Editing an antibody Fv against a ribbon-helix-helix domain-containing protein

Target sequence: MCEIYSGAEVELFALKSKSVRIDGVVTSVRLEAVFWKVIEDIASESDISVAEFLTRIYNEVIEKRGEVGNFTSLLRVACTTYLNGGQRISLS

Starting Fv sequences: VH: DVQLQESGPSLVKPSQTLSLTCSVTGDDILFFFWSWIRKFPGNRLEYMGYVDLVSIAKYNPSLKSRISITRDTSKNQYYLDLNSVTTEDTATYYCANLNLDYWGQGTLVTVSA VL: DIVLTQSPATLSVTPGNSVSLSCRASQSVGSYLHWYQQKSHESPRLLIKYADRLESGIPSRFSGSGSGTDFTLSINSVETEDFGMYFCQQSRSRLLTFGGGTKLEIK

This is the structural model for those sequences.
Amino acid sequence: MCEIYSGAEVELFALKSKSVRIDGVVTSVRLEAVFWKVIEDIASESDISVAEFLTRIYNEVIEKRGEVGNFTSLLRVACTTYLNGGQRISLS
Amino acid sequence: DVQLQESGPSLVKPSQTLSLTCSVTGDDILFFFWSWIRKFPGNRLEYMGYVDLVSIAKYNPSLKSRISITRDTSKNQYYLDLNSVTTEDTATYYCANLNLDYWGQGTLVTVSA
Amino acid sequence: DIVLTQSPATLSVTPGNSVSLSCRASQSVGSYLHWYQQKSHESPRLLIKYADRLESGIPSRFSGSGSGTDFTLSINSVETEDFGMYFCQQSRSRLLTFGGGTKLEIK
Repeated sequence: MCEIYSGAEVELFALKSKSVRIDGVVTSVRLEAVFWKVIEDIASESDISVAEFLTRIYNEVIEKRGEVGNFTSLLRVACTTYLNGGQRISLS
Repeated sequence: DVQLQESGPSLVKPSQTLSLTCSVTGDDILFFFWSWIRKFPGNRLEYMGYVDLVSIAKYNPSLKSRISITRDTSKNQYYLDLNSVTTEDTATYYCANLNLDYWGQGTLVTVSA
Repeated sequence: DIVLTQSPATLSVTPGNSVSLSCRASQSVGSYLHWYQQKSHESPRLLIKYADRLESGIPSRFSGSGSGTDFTLSINSVETEDFGMYFCQQSRSRLLTFGGGTKLEIK
């Protein structure tokens, strides 16, 4: 059961946009602040920049699937996988 | 169900490179972390390293100069290369996910002249 | 890196008696400490995850306790099938590490 959060918790839901250049195309990525924090953690653990992280994820999906689709949705899935210890979350 | 299967040579000569493949079926390796572990003849376990969801690897410091872990998401495979092997690298090699919920059956690699 | 030190290296016990195996971490791992059993010619078997959560299918005579740096695996009324190697493993870091093991053998 979730409780109503303090003001500090509300900041985690704040939408933040960042522009990133992927293969010469500037793409705007809009995500809740908590996901940007997770992305920063992943990038730091992997010793790469956030921009490089976003580029790698984009290119891996293109290589595997031929298209990206909803990039922010993919990024949220990547973040939750990371938080779950790098493992799939079971959907029951 | 997720299944992992190691493949590669069972015999490698000293100073050569040991190269193994892990084939993953039942799930897509794209957004997950994947590990290599080995078991020595004395039953000691050693975590060798992992490759992350952006194809960046991290290694056990004792192996850092000799080890490479890579992946190919299009083939749903990930790989171990261990350079300059000696007889002390004789072990059963396992691929596994990071949380060790899924293990391959293991493959014995003997390093012998 | 996080070093796990298991003691004793070998523990001789008569079936029916109880034992405790120790695992000490070089730095805090919180509750991210897991226990495995490995019998001769078998793959490791997970017994306890997150310090004290008994894995499904594992007999209730096994239990775990501890947090931070000091952890214990307890086996109440050891049975002949329990002899073998026991390892602790930490997952606080993604570079997982294993303890050196404790061999449980018949006295």

The site on this ribbon-helix-helix domain-containing protein has a largely nonpolar helical surface formed by Phe53, Ile57, Val61, Leu74, Val77, Ala78, Thr81 and Tyr82. Around it lie polar and charged residues, including Glu45, Ser46, Asp47, Arg56, Glu60, Lys64 and Arg65, and a loop running from Gly85 to Arg88. The starting Fv engages it mainly through VH.

Antibody residues are marked VH or VL, and all other residues belong to the target. Numbering is sequential along each chain and follows no antibody scheme. Every binding outcome here is derived from an assessment of the interface in a computed structure, and neither is measured. Each step is compared with the parent sequence, the best design up to that point.

Step 1. With VH F32Y in CDR-H1 and VH L98Y in CDR-H3, the Fv is expected to bind about as well as before. VH Tyr32 keeps the phenylalanine's contacts with Thr81, Gln87 and Arg88, and VH Tyr98 rests against Gly85, which the leucine only grazes. The salt bridge from VH Lys58 to Asp47 is lost. The parent sequence is retained.

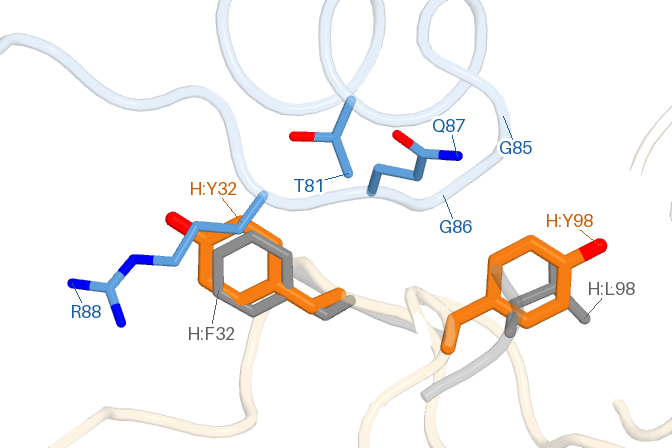
VH F32Y and L98Y near target Thr81 and Gly85 to Arg88, with old side chains gray, new ones orange and target residues blue. In every panel, a dashed line is a polar contact in that particular model; some don't hold up in repeat predictions, and the text doesn't count them.

Step 2. VH S55A, in CDR-H2, leaves predicted binding essentially unchanged. Removing the hydroxyl removes a hydrogen bond to Glu60. That bond seems to contribute little, perhaps because Glu60 also has partners in the framework, VH Arg71 and VH Thr73. The edit is not kept.

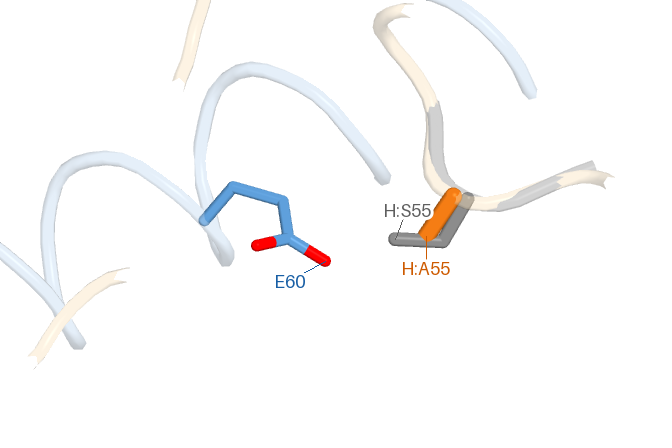
VH S55A beside target Glu60.

Step 3. Combining VH D27E and VH F32Y, both in CDR-H1, gives an Fv expected to be neither stronger nor weaker. The longer VH Glu27 preserves the salt bridge to Arg88, and VH Tyr32 again reproduces the phenylalanine's contacts. Both edits conserve the existing chemistry, and neither is carried forward.

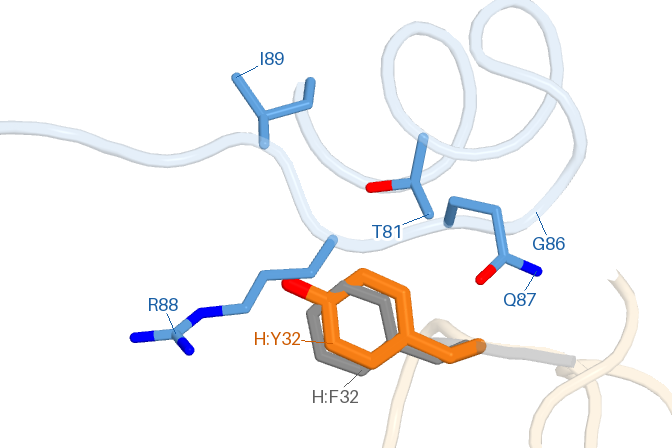
VH F32Y with target Thr81, Gln87 and Arg88.

Step 4. The Fv carrying VH F32K and VH L98T is expected to be a stronger binder. VH Lys32 gives up the ring's contact with Thr81 but stays against Gln87 and Arg88. VH Thr98 settles against Gly86, in place of the leucine's slight contact with Gly85 and Gln87. A flexible chain and a small polar one may fit this loop better, although the contacts do not clearly explain the gain or assign it to either edit. This becomes the parent sequence.

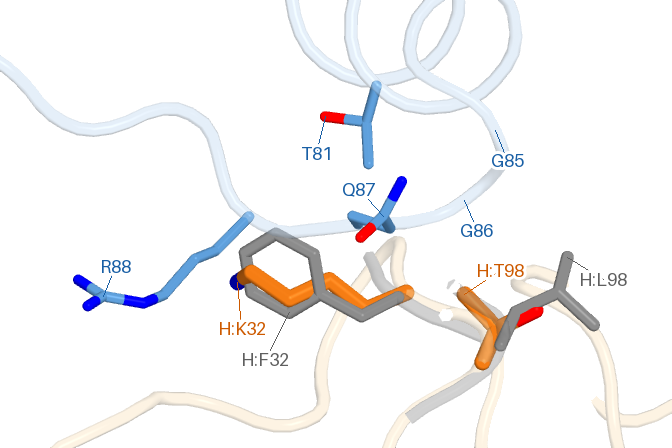
VH F32K and L98T beside target Thr81 and Gly85 to Arg88.

Step 5. VH K32S together with VH V54Y, in CDR-H2, is expected to give a much weaker binder. The Fv can no longer be placed reliably on the target, so its new contacts are unknown. In the parent sequence, VH Val54 sits against Phe53, Arg56 and Ile57, where a tyrosine may be too large, but shortening VH Lys32 could also contribute. Both edits are discarded.

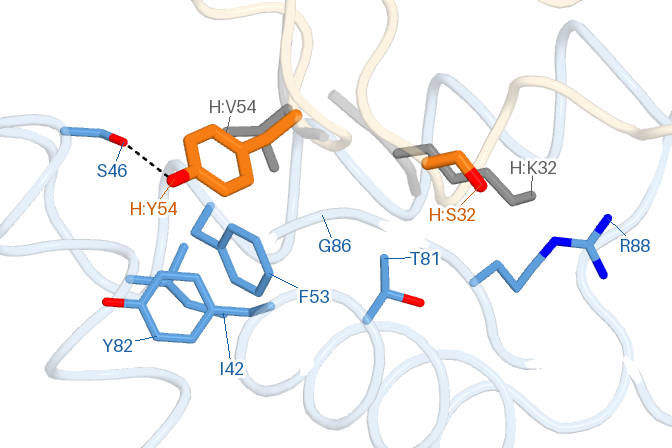
VH V54Y and K32S with target Ser46, Phe53, Thr81 and Arg88.

Step 6. The single CDR-H2 edit VH L53M is expected to make a stronger binder. In the parent sequence the leucine reaches only Ala78, whereas VH Met53 contacts Phe53, Ile57, Ala78 and Tyr82. The longer, unbranched side chain probably adapts to this hydrophobic pocket and fills it more completely. The edit joins the parent sequence.

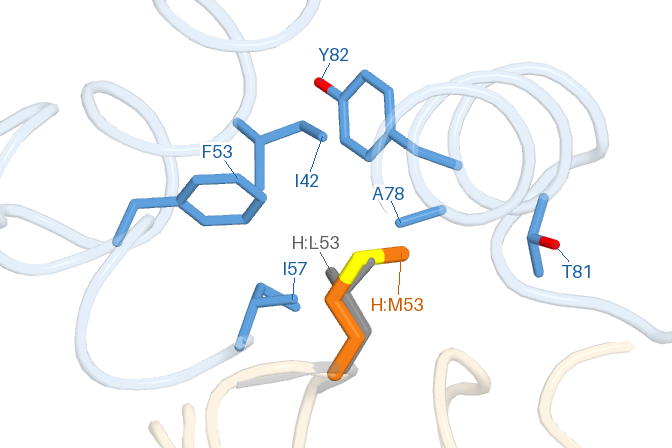
VH L53M among target Phe53, Ile57, Ala78 and Tyr82.

Step 7. A much weaker binder is expected from the CDR-H1 pair VH D28Y and VH F31V. VH Phe31 spans Ile57, Val61, Leu74, Val77 and Ala78, and the valine retains only Ala78. VH Tyr28 lies against Lys64 but cannot form the aspartate's salt bridge. Uncovering the hydrophobic surface is a plausible cause, though the edits are not tested separately. Neither is kept.

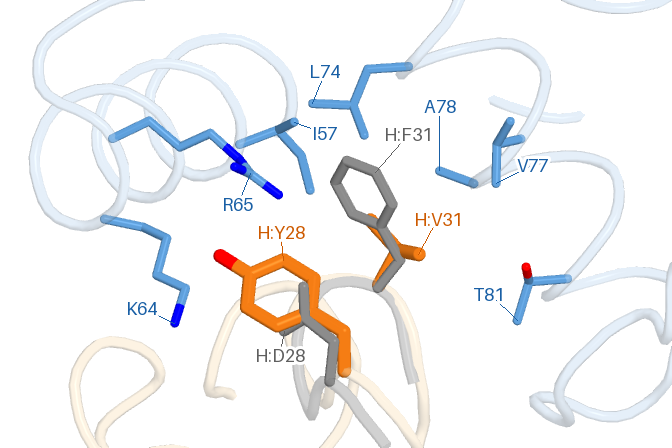
VH F31V and D28Y with target Ile57, Lys64, Leu74, Val77 and Ala78.

Step 8. With VH D52N and VH S55N in CDR-H2, the Fv is expected to be a stronger binder. VH Asn52 keeps the hydrogen bond to Ser46 without the negative charge, which may suit a region containing Glu45 and Asp47. VH Asn55 loses the serine's bond to Glu60 and only brushes it and Arg56. Elsewhere, VH Phe31 gains contact with Thr81, and VH Asp28 stays against Lys64 without its salt bridge. The gain belongs to the pair, and both edits enter the parent sequence.

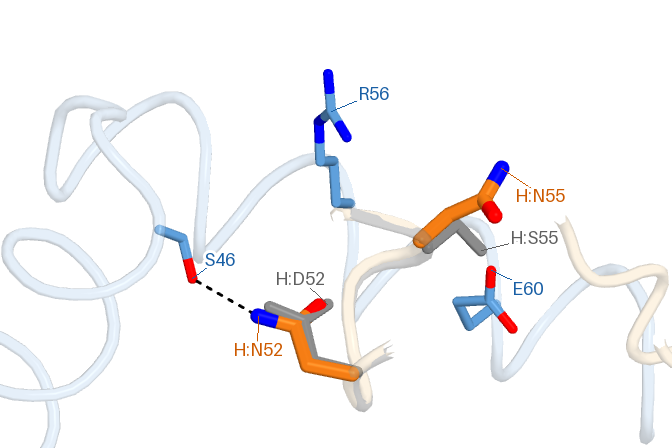
VH S55N and D52N near target Ser46, Arg56 and Glu60.

Step 9. VH L30H, in CDR-H1, is expected to yield a weaker binder. The leucine lies against Glu60 and Val61, while the more polar histidine exchanges Val61 for Lys64. Its neighbor, VH Phe31, loses Val77, Ala78 and Thr81, suggesting that the leucine helps seat that ring. The parent sequence stands.

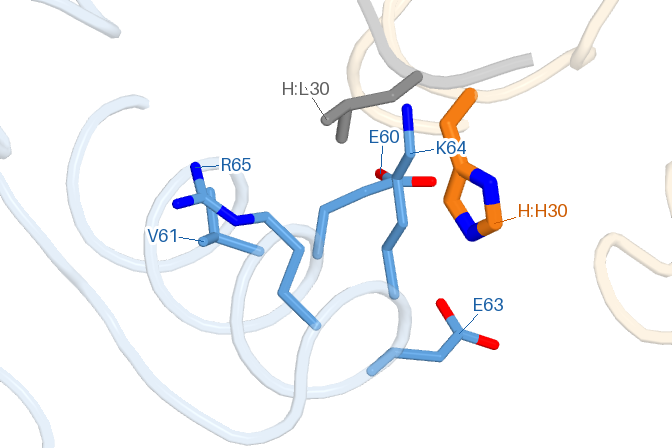
VH L30H near target Glu60, Val61 and Lys64.

Step 10. Pairing VH D27F with VL R94I, in CDR-L3, gives what is expected to be a much weaker binder. The salt bridges from VH Asp27 to Arg88 and from VL Arg94 to Glu45 both disappear, and the replacements touch Thr81 and Ile89, respectively. VH Phe33 also loses its contact and backbone hydrogen bond with Gly86. The new nonpolar contacts apparently cannot make up for these losses, and the pair is dropped.

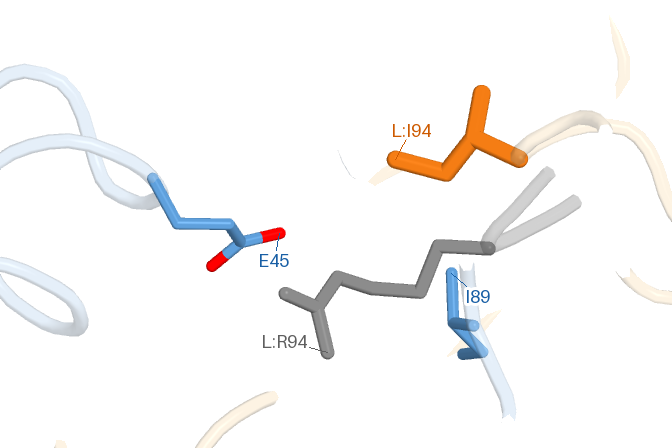
VL R94I near target Glu45 and Ile89, with the old binder laid onto the new pose.

Step 11. VH F33L in CDR-H1 with VH T98D produces no clear change in expected binding. The leucine loses the ring's contact with Tyr82 and the backbone hydrogen bond to Gly86, and the aspartate loses the threonine's bond to the Gly85 backbone. Gains elsewhere may compensate, as VH Met53 reaches Ile42 and VH Asp28 recovers its salt bridge to Lys64. The parent sequence is unchanged.

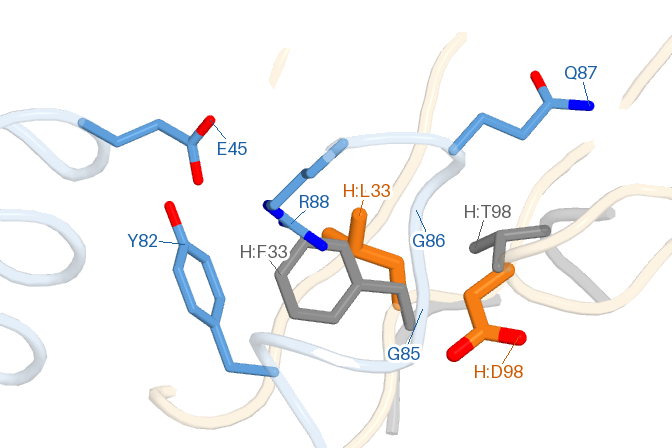
VH F33L and T98D with target Tyr82 and Gly85 to Arg88.

Step 12. The variant with VH D27K and VL R94N is expected to be a far weaker binder. VH Lys27 puts a positive charge in place of the partner of Arg88 and makes no lasting contact, while VL Asn94 scarcely reaches Glu45. As in step 10, both salt bridges go, along with the hold of VH Phe33 on Gly86. Polar replacements thus also seem unable to stand in for the complementary charges. Neither edit is retained.

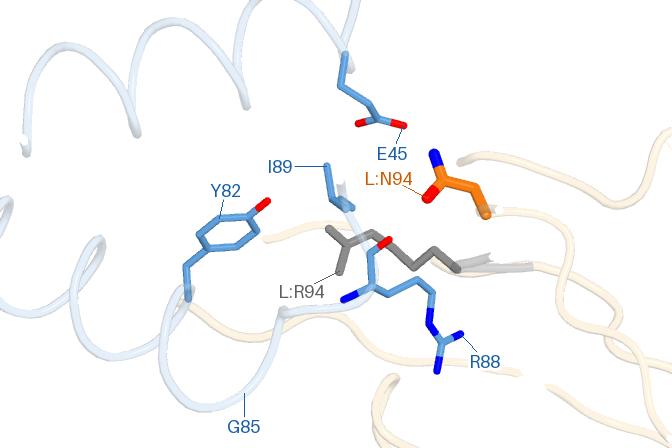
VL R94N near target Glu45 and Ile89.

Step 13. For VH L30E with VH F33H, the expectation is a much weaker binder. VH Glu30 forms salt bridges to Lys64 and Arg65 but leaves Glu60 and Val61, and VH Phe31 loses Val61 and Val77. VH His33 keeps Tyr82 but loses Gly86 and its backbone bond. The added charge pairs seem a poor exchange for this packing, and the edits are set aside.

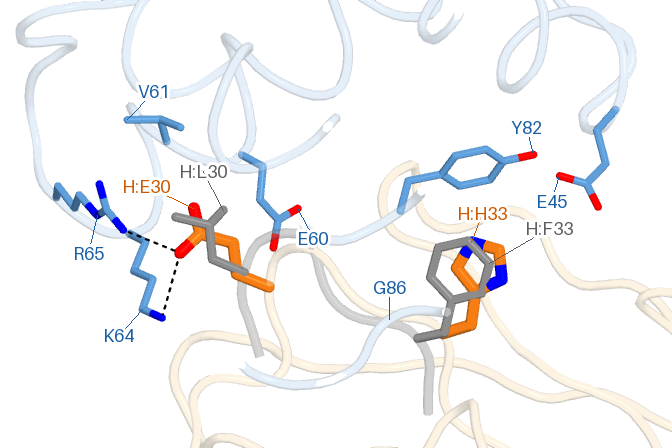
VH L30E and F33H with target Val61, Lys64, Arg65, Tyr82 and Gly86.

Step 14. On its own, VH F33Q is expected to make a weaker binder. The glutamine maintains none of the phenylalanine's contacts with Tyr82 and Gly86, and VH Thr98 loses its bond to Gly85. Since leucine is tolerated in step 11, nonpolar character may matter more here than the ring itself. VH Phe33 stays.

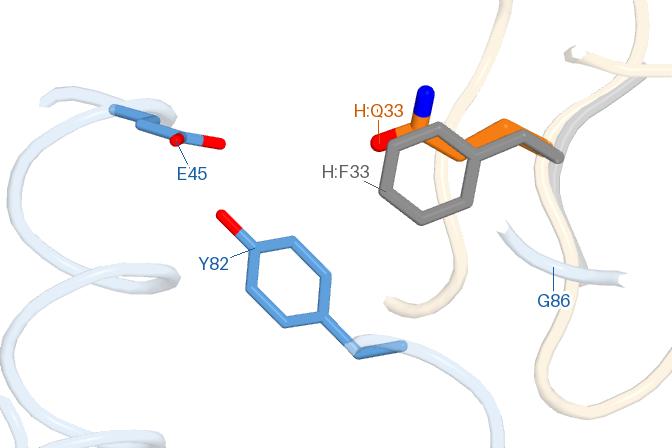
VH F33Q near target Glu45, Tyr82 and Gly86.

Step 15. VH L30I plus VH N52A is expected to be a much weaker binder than the parent sequence. The isoleucine preserves contact with Glu60 and Val61, but the alanine cannot hydrogen bond to Ser46. Nearby, VH Met53 loses Tyr82 and VH Val54 loses its backbone hydrogen bond to Arg56. This suggests that VH Asn52 steadies CDR-H2, although the isoleucine's different branching may also matter. Neither edit is adopted.

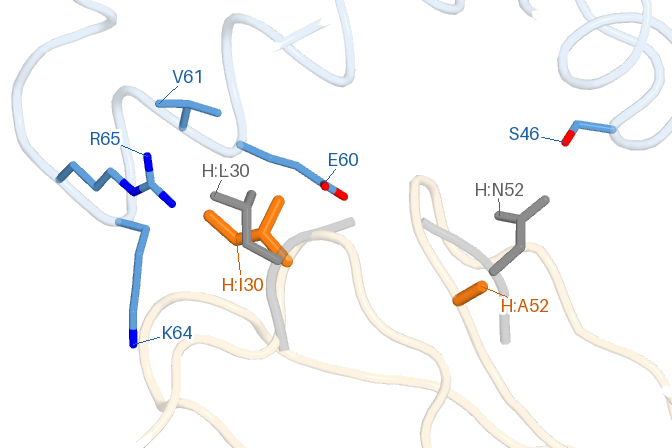
VH L30I and N52A near target Ser46, Glu60 and Val61.

Step 16. A weaker binder is expected when VH F31Q accompanies VH N99I in CDR-H3. VH Gln31 keeps Ile57 and Leu74 and gains a backbone hydrogen bond to Arg88, but gives up Val61, Val77, Ala78 and Thr81. VH Ile99 lies against Gly85 and Gln87 without the asparagine's hydrogen bonds to Gln87. Each edit plausibly mismatches the polarity of its surroundings, and the parent sequence is kept.

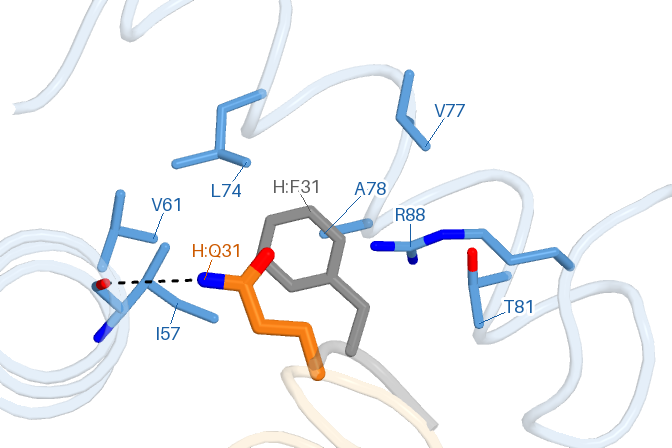
VH F31Q among target Ile57, Val61, Leu74, Ala78 and Arg88.

Step 17. Introducing VH F31L and VH F33L is expected to leave the Fv a weaker binder. VH Leu31 retains Ile57, Leu74 and Ala78 but misses Val61, Val77 and Thr81. VH Leu33 keeps the backbone bond to Gly86 and loses Tyr82. Given step 11, the smaller side chain at VH position 31 is the likelier cause, though this is not isolated. Both phenylalanines remain.

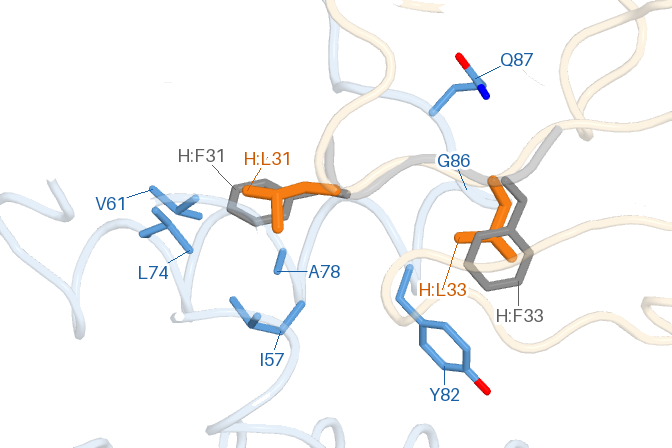
VH F31L and F33L with target Ile57, Leu74, Ala78, Tyr82 and Gly86.

Step 18. With VH F33Y and VH N55H, the Fv is expected to be a comparable binder. VH Tyr33 preserves the contacts with Tyr82 and Gly86 and adds a hydrogen bond to Glu45, while VH His55 bonds to Glu60. However, VH Lys58 loses its bond to the Glu45 backbone and VH Arg71 its salt bridge to Glu60, so the new interactions may simply replace old ones. The edits are not carried forward.

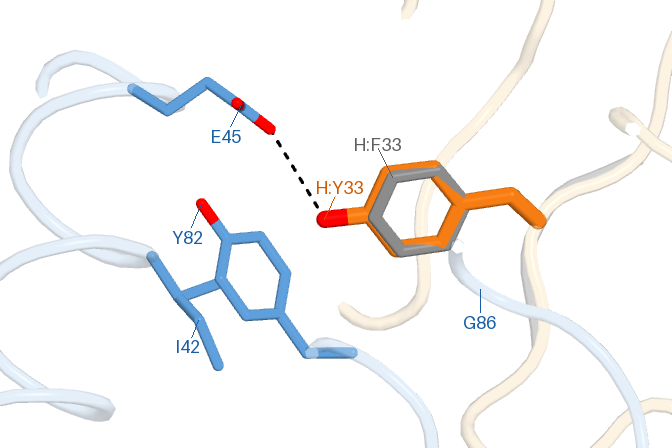
VH F33Y near target Glu45, Tyr82 and Gly86.

The best design overall is the parent sequence from step 8, carrying VH F32K, D52N, L53M, S55N and L98T with VL unchanged. Its interface is modelled with confidence, and it is expected to be a much stronger binder than the starting Fv.

Final Fv sequences: VH: DVQLQESGPSLVKPSQTLSLTCSVTGDDILFKFWSWIRKFPGNRLEYMGYVNMVNIAKYNPSLKSRISITRDTSKNQYYLDLNSVTTEDTATYYCANTNLDYWGQGTLVTVSA VL: DIVLTQSPATLSVTPGNSVSLSCRASQSVGSYLHWYQQKSHESPRLLIKYADRLESGIPSRFSGSGSGTDFTLSINSVETEDFGMYFCQQSRSRLLTFGGGTKLEIK

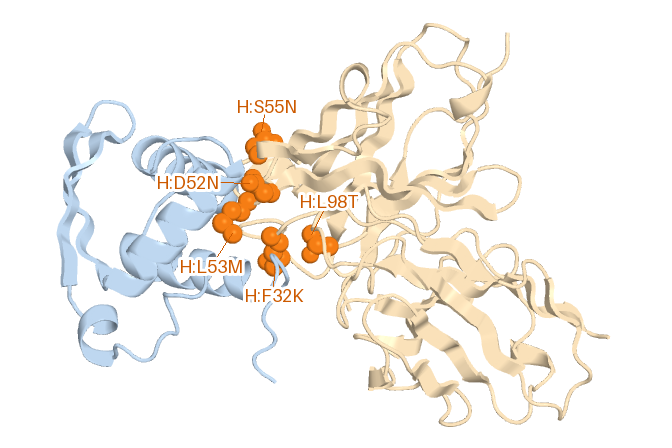
The whole final complex, with the target pale blue, the binder pale orange and side chains that differ from the start as orange spheres.

Against this target, the predictions favor broad hydrophobic coverage of the helices. That means a large aromatic ring at VH 31 over Ile57, Val61, Leu74, Val77 and Ala78, leucine beside it at VH 30, and a flexible methionine at VH 53 between Phe53 and Tyr82. A compact valine appears to suit VH 54. At VH 33, phenylalanine or tyrosine covers Tyr82 and Gly86, and leucine is tolerated in one pairing.

Around this core, the predictions favor an acidic VH 27 facing Arg88, arginine at VL 94 facing Glu45, and a neutral hydrogen-bonding side chain at VH 52 facing Ser46. Along the Gly85 to Arg88 loop, the best design uses lysine at VH 32, threonine at VH 98 and asparagine at VH 99, while VH 55 accepts varied residues. Most of these preferences are inferred from paired edits. The changes to avoid, by these predictions, are shrinking the ring at VH 31, putting histidine or glutamate at VH 30 or glutamine at VH 33, removing the salt bridges to Arg88 and Glu45 together, and giving up hydrophobic packing for extra polar contacts at the rim.